# Editing a nanobody against a PaaI family thioesterase

The target is a PaaI family thioesterase from Oceanidesulfovibrio.

Target sequence: MVSSDYLNALLRGDLHVNRLFAFLGVEVVVLEPEECVLGLVIRPELLQGAGIMPGGIAATLLDEAMAHVVLAGMQNSQSTATVELSVRFLAPVAESEHVTARARPLKRGKRVVTVEAELLKDDGTIAAKGMASFLVT

Starting nanobody, numbered sequentially along the chain: QVQLQESGGGLVQPGGSLRLSCIASGRTLNDYSTGWFRQVPGKERTFVSGIFGPGGTIYYVNSVKGRFTISRDRAKNTVYLQMNSLKPEDTAVYYCAARKFGGVDMYWGQGTQVTVSS

Folding the sequences together gives this model.
Amino acid sequence: MVSSDYLNALLRGDLHVNRLFAFLGVEVVVLEPEECVLGLVIRPELLQGAGIMPGGIAATLLDEAMAHVVLAGMQNSQSTATVELSVRFLAPVAESEHVTARARPLKRGKRVVTVEAELLKDDGTIAAKGMASFLVT
Amino acid sequence: QVQLQESGGGLVQPGGSLRLSCIASGRTLNDYSTGWFRQVPGKERTFVSGIFGPGGTIYYVNSVKGRFTISRDRAKNTVYLQMNSLKPEDTAVYYCAARKFGGVDMYWGQGTQVTVSS
């Protein structure tokens, strides 16, 4: 399956093309070469302890948002992999809260794409910030 | 199952306005993200605008920002898309969609045709 068919399936709401998105219940909001926005409602299965989303789930959503903005700007024959990911966690996210990960490219080089993202709660609180580099092959 | 019905499409001149409505039945939209997609014949359905999460965060695709406004009336269980400054490029069948928070399945209306031409 070429990447444009995959991305179009996500845009139509077909999460079965991505088992991780289906497992998490990811909302694909924006999926363009200049911006990717993924949403998530934090259900009990995603929590550690009472009421707090683990940093790993936050990092996963940020990484996926950043990876998908890279994918949206790629040719169908290309592939990508995360080379580096850094995340700063700034505020807790509780059960039933909704977060969005918004990613945009900082630099789209031929072989390496550098991306930034932020994780936002619905009230505008920045829960986390991330940066990543992706190899495009 | 939530059921969605669009209305408000039609023929309009460039620069004109239309307001689309999407009435939900069977379930309240309180637990759903909702939105509008559009499809040009021969092309894939694409996202236009949506209201996401319990806080109701609103997003627009770049090509409609500043021209389209999405809103929801919870009492009427209805989602609206106000479309201003319409262009021929906005010609499409517009679909209302909903997805329960944390869910996988997307529920769709039947679509309403919007045609922008002189």

All structures and binding outcomes here are computed predictions, not measurements.

## Trial 1: F101L/V104Q

Does F101L/V104Q weaken or strengthen binding?

Prediction: It weakens binding sharply.

In the starting design, our baseline, CDR3's Phe101 rests on target Val41, and its Val104 sits against target Leu15, His16 and Ala22. The variant has no reliable pose. A smaller side chain at 101 or a polar one at 104 could spoil this largely hydrophobic packing.

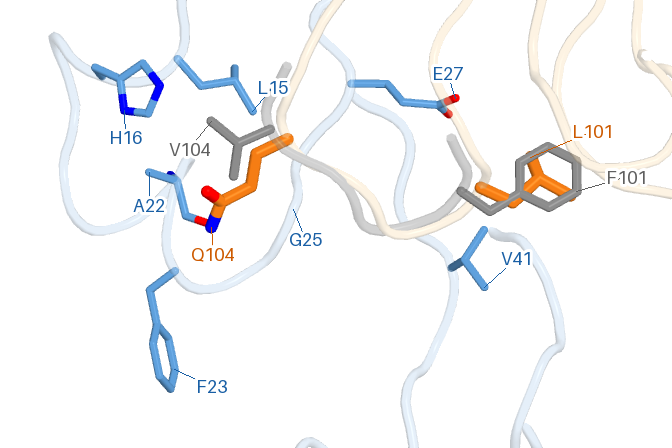
V104Q and F101L near target Leu15, His16, Ala22 and Val41, with old side chains gray, new ones orange and target residues blue. Dashes in these pictures mark polar contacts in a single prediction; the description keeps to bonds found in a majority of the models.

## Trial 2: P54E

Does P54E make the binder stickier?

Prediction: No, less sticky.

Pro54 in CDR2 leans on target His98, and with glutamate the binder's placement becomes uncertain. Proline's ring may supply both packing and loop rigidity that a flexible, charged side chain lacks.

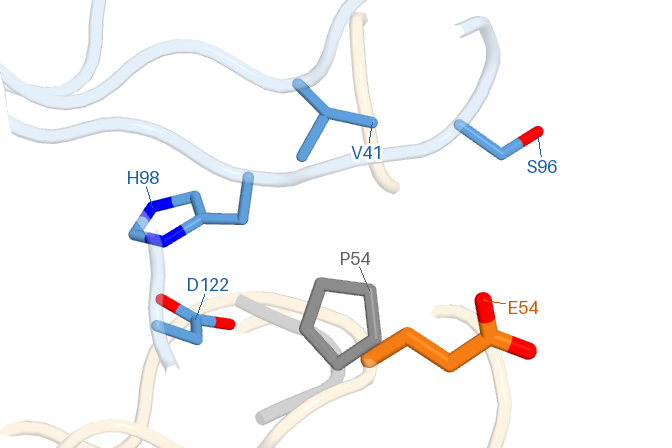
P54E near target His98 and Asp122.

## Trial 3: T57K

How would T57K change engagement with the target?

Prediction: It strengthens engagement.

CDR2's Thr57 hydrogen-bonds to target Asp122, whereas lysine only grazes it. Elsewhere, the binder's Phe37 and Glu44 gain packing against target Arg12, and its Asn62 gains a hydrogen bond to target Glu32. A positive charge may suit the acidic neighbor, though no salt bridge appears. T57K joins the baseline.

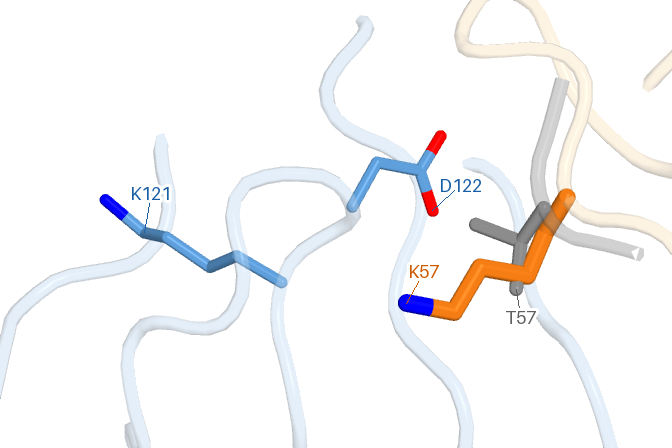
T57K beside target Lys121 and Asp122.

## Trial 4: Y59P/G102V

Which way does affinity move with Y59P/G102V?

Prediction: Steeply downward.

CDR2's Tyr59 covers target Val29 and Val37, while CDR3's Gly102 brushes target Gly25, Val41 and Arg43. No dependable pose emerges for the variant. Proline removes a broad aromatic surface and valine restricts a flexible loop position, so either could be responsible.

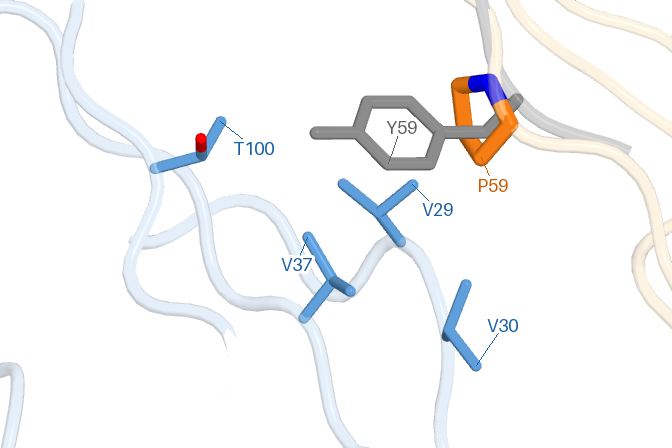
Y59P near target Val29 and Val37, with the variant laid onto the earlier design's pose.

## Trial 5: F101L/V104T

Before F101L/V104T goes on an order sheet, does it hurt binding?

Prediction: Yes, binding suffers badly.

Threonine resembles the binder's Val104 in shape but brings a hydroxyl to target Leu15, His16 and Ala22. The complex cannot be placed with confidence. As in Trial 1, F101L also removes the ring that meets target Val41, so we cannot blame polarity alone.

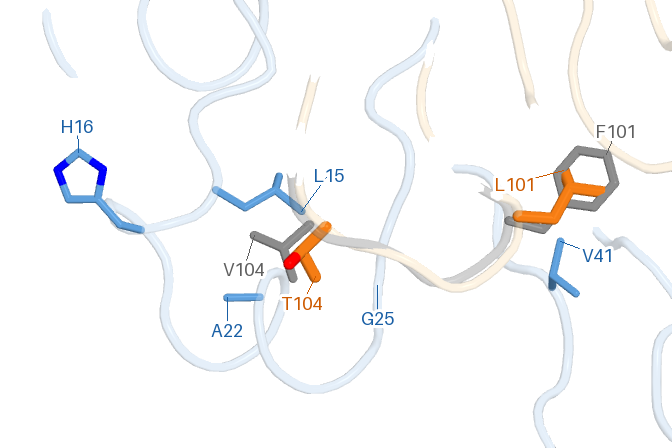
V104T and F101L near target Leu15, His16, Ala22 and Val41.

## Trial 6: F52Q/G53L

Is F52Q/G53L likely to harm binding?

Prediction: Yes, likely very harmful.

In CDR2, Phe52 lies across target Glu27 and Val29, and Gly53 skims target Glu27 and His98. The variant finds no convincing pose. Glutamine gives up aromatic packing, while leucine may crowd a spot that previously held no side chain.

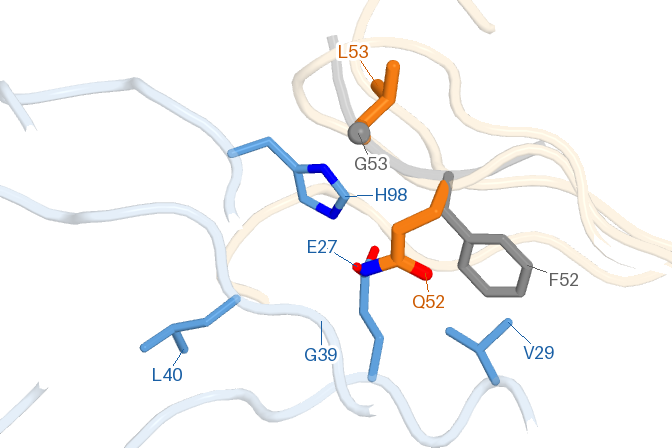
F52Q and G53L near target Glu27, Val29 and His98, with the variant laid onto the earlier design's pose.

## Trial 7: K57E/G103N

Does K57E/G103N weaken or strengthen binding?

Prediction: It weakens binding greatly.

The binder's Lys57 is close to target Asp122, and its CDR3 Gly103 lightly touches target Leu15 and Gly25. With both changed, the pose is uncertain. Repulsion between glutamate and Asp122 would fit the result of T57K, but asparagine could also disturb CDR3.

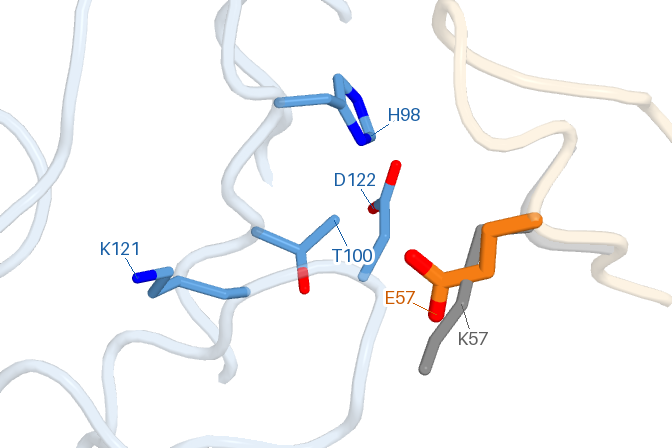
K57E near target Lys121 and Asp122.

## Trial 8: I58P/R99Q

Does I58P/R99Q make the binder stickier?

Prediction: Yes, much stickier.

CDR3's Arg99 hydrogen-bonds to the backbone of target Gly13 and rests against Gly13 and Leu15. Glutamine instead bonds to the backbone of target Val26 and packs against Glu27. Position 58 in CDR2 makes no lasting contact as either residue.

The binder also gains hydrogen bonds from Arg45 to the target's Arg12 backbone and from Asp105 to target His16, while its Val104 reaches target Gly25. It loses Glu44's packing on target Arg12 and the Gly55 backbone bond to target Asp122. The shorter glutamine may let CDR3 settle more snugly, although proline could contribute by shaping CDR2. Both edits enter the baseline.

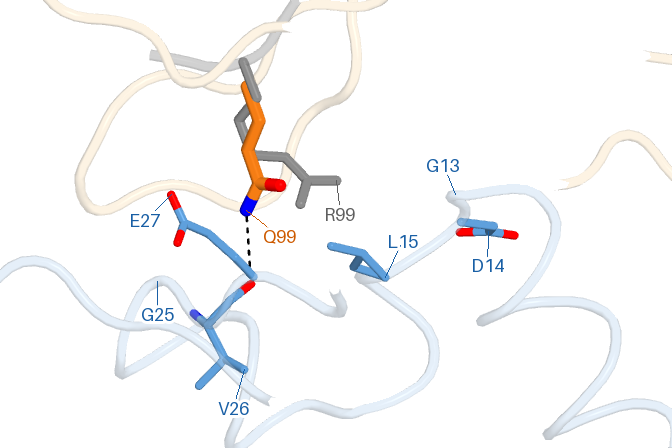
R99Q among target Gly13, Leu15, Val26 and Glu27.

## Trial 9: S33E/Q99H

How would S33E/Q99H change engagement?

Prediction: It weakens engagement severely.

Both binder positions meet target Glu27: CDR1's Ser33 hydrogen-bonds to it, and Gln99 packs against it while bonding to the Val26 backbone. The variant lacks a trustworthy pose. Glutamate at 33 would set like charges together, and histidine may not reproduce glutamine's backbone bond.

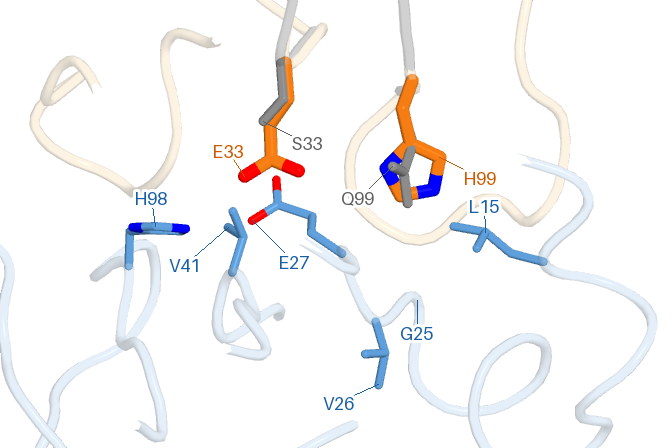
Q99H and S33E near target Val26 and Glu27, with the variant laid onto the earlier design's pose.

## Trial 10: K100P/G103S

Which way does affinity move with K100P/G103S?

Prediction: Upward.

Neither CDR3 edit adds a direct contact. Position 100 has no steady partner before or after, and serine at 103 grazes target Gly25 just as glycine does. Nearby, the binder's Val104 picks up target Phe21, while its Met106 loses target Gly13. Both edits restrict backbone freedom, which may hold the loop in a useful shape. The pair is carried forward.

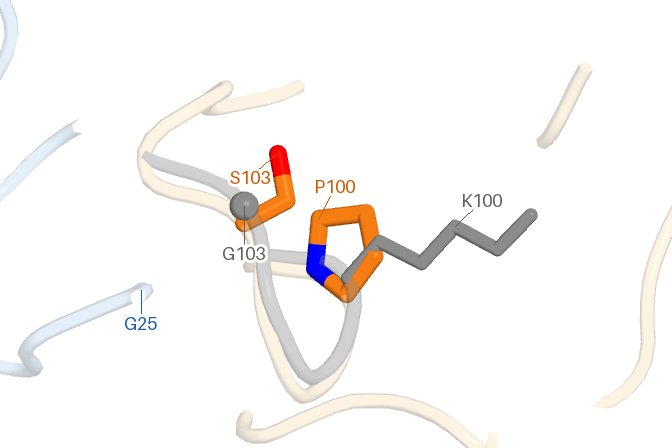
G103S and K100P shown with target Gly25.

## Trial 11: Q99R/S103G

Before ordering Q99R/S103G, should we expect it to hurt binding?

Prediction: Yes, binding suffers heavily.

These edits restore two starting residues in CDR3. Arg99 returns to target Gly13 and Leu15, abandoning Val26 and Glu27, while Gly103 makes only faint contact. The binder's Val104 loses target Phe21 and Gly25, and its Phe37 loses target Gly13, though its Glu44 regains packing on target Arg12. This supports a role for Gln99, but does not separate it from Ser103.

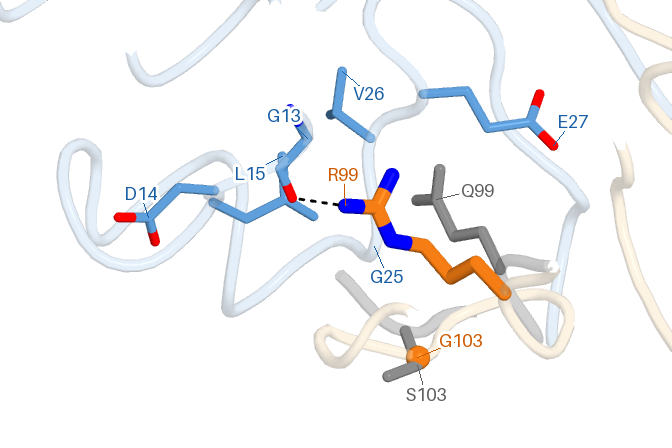
Q99R and S103G near target Gly13, Leu15, Gly25, Val26 and Glu27.

## Trial 12: G55R/Q99H

Is G55R/Q99H likely to harm binding?

Prediction: Yes, likely by a wide margin.

At CDR2 position 55, arginine makes no more than glycine's glancing contact with target Asp122. The binder's His99 keeps the packing against target Glu27 and hydrogen-bonds to it, but loses the bond to the Val26 backbone. That particular bond may matter, although replacing Gly55 could also strain CDR2.

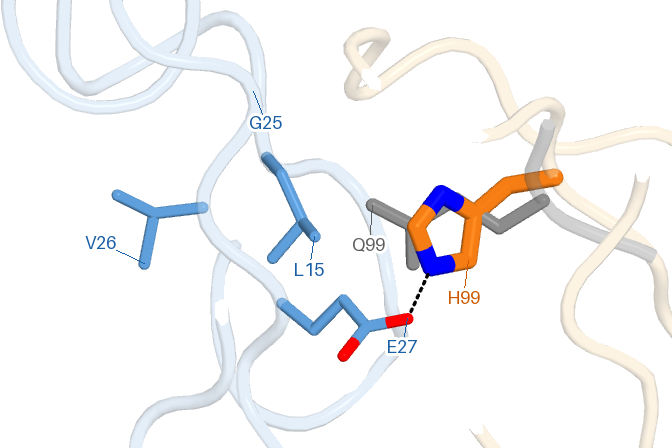
Q99H beside target Val26 and Glu27.

## Trial 13: G53D

Does G53D weaken or strengthen binding?

Prediction: It weakens binding dramatically.

The binder's Gly53 sits at the edge of contact with target Glu27, His98 and Asp122. Aspartate alone is enough to leave the pose unresolved. Two acidic neighbors could repel it, but the earlier variant with uncharged leucine here also fares poorly, so limited room or a need for glycine's flexibility may be the shared cause.

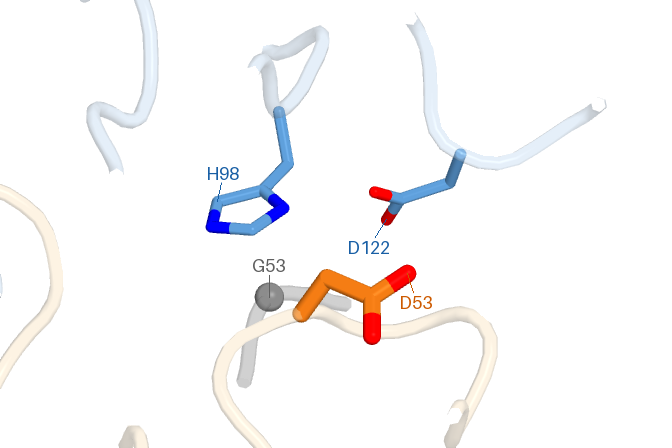
G53D near target His98 and Asp122, with the variant laid onto the earlier design's pose.

## Trial 14: Y59L

Does Y59L make the binder stickier?

Prediction: No, far less sticky.

Leucine keeps binder position 59 hydrophobic, yet no credible pose remains. Target Val29 and Val37 seem to need the reach and flat face of tyrosine's ring, which proline in Trial 4 also lacks.

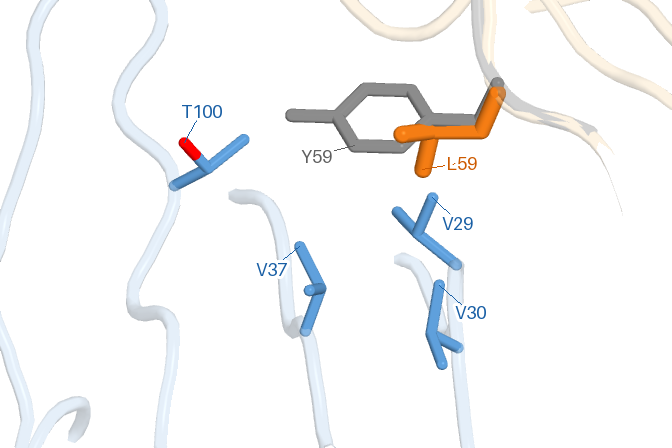
Y59L near target Val29 and Val37, with the variant laid onto the earlier design's pose.

## Trial 15: S33V/V104E

How would S33V/V104E change engagement?

Prediction: It weakens engagement drastically.

Valine cannot make the hydrogen bond from the binder's Ser33 to target Glu27. Glutamate at 104 brings a charge to the mostly nonpolar patch of target Leu15, His16, Phe21, Ala22 and Gly25. The variant has no well-defined pose, and either mismatch could explain it.

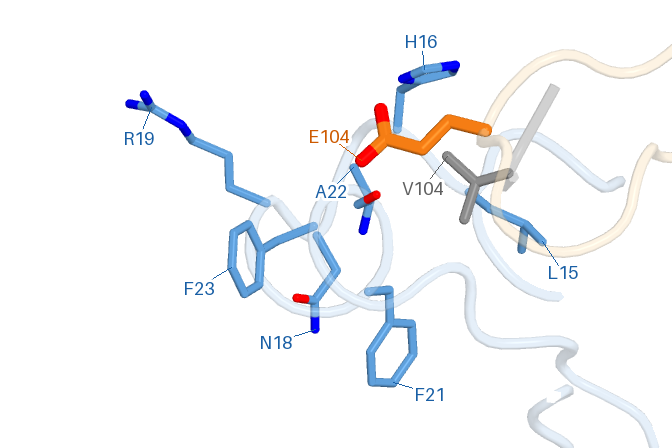
V104E near target Leu15, His16, Phe21 and Ala22, with the variant laid onto the earlier design's pose.

## Trial 16: V104I

Which way does affinity move with V104I?

Prediction: Downward.

Isoleucine meets the same target residues as the binder's Val104, but neighboring Asp105 loses its hydrogen bond to target His16. One extra carbon may be enough to nudge CDR3, suggesting that size matters here as well as hydrophobicity.

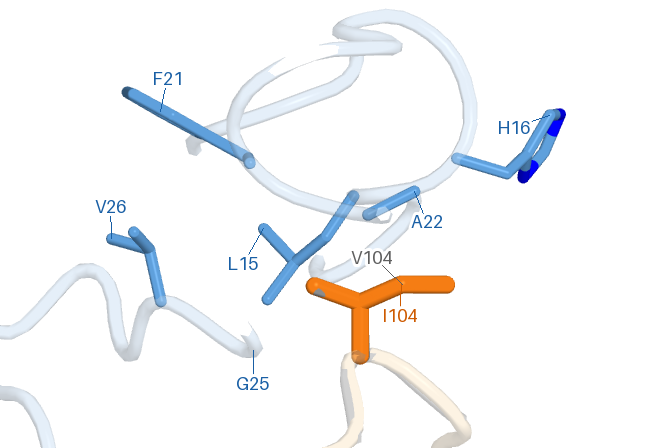
V104I against target Leu15, His16, Phe21, Ala22 and Gly25.

## The resulting design

The best design is the one from Trial 10, carrying T57K/I58P/R99Q/K100P/G103S. It has a confidently modelled interface and is predicted to bind far better than the starting nanobody.

Final sequence: QVQLQESGGGLVQPGGSLRLSCIASGRTLNDYSTGWFRQVPGKERTFVSGIFGPGGKPYYVNSVKGRFTISRDRAKNTVYLQMNSLKPEDTAVYYCAAQPFGSVDMYWGQGTQVTVSS

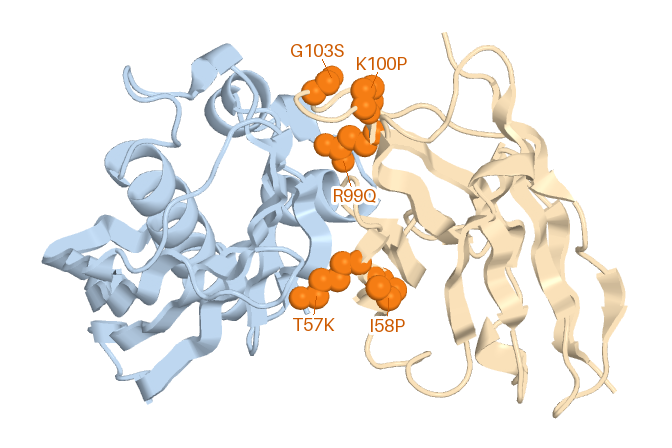
The whole final complex, with the target pale blue, the binder pale orange and side chains that differ from the start as orange spheres.

## What this target wants from a binder

On the target's strands, the predictions favor ring-shaped binder side chains: Tyr59 over Val29 and Val37, Pro54 against His98, Phe52 over Glu27 and Val29, and Phe101 on Val41. Single edits support the first two, while the phenylalanines are only changed in pairs.

Around target Val26 and Glu27, they favor neutral hydrogen-bonding partners, with the binder's Gln99 reaching the Val26 backbone and its Ser33 meeting Glu27. Near target Asp122, lysine at binder position 57 is preferred to threonine.

The helical patch of target Leu15, His16, Phe21 and Ala22 appears to suit a compact valine at binder position 104, with Asp105 bonding to His16. Pro58, Pro100 and Ser103 may help by shaping the loops, though none is tested alone. The binder's framework completes the interface, with Phe37, Glu44 and Arg45 around target Arg12, and Asn62 at target Glu32.

The predictions argue against replacing the binder's Gly53, shrinking its aromatic residues, or putting larger or polar side chains at 104. Above all, they disfavor new acidic residues facing target Glu27, His98 and Asp122.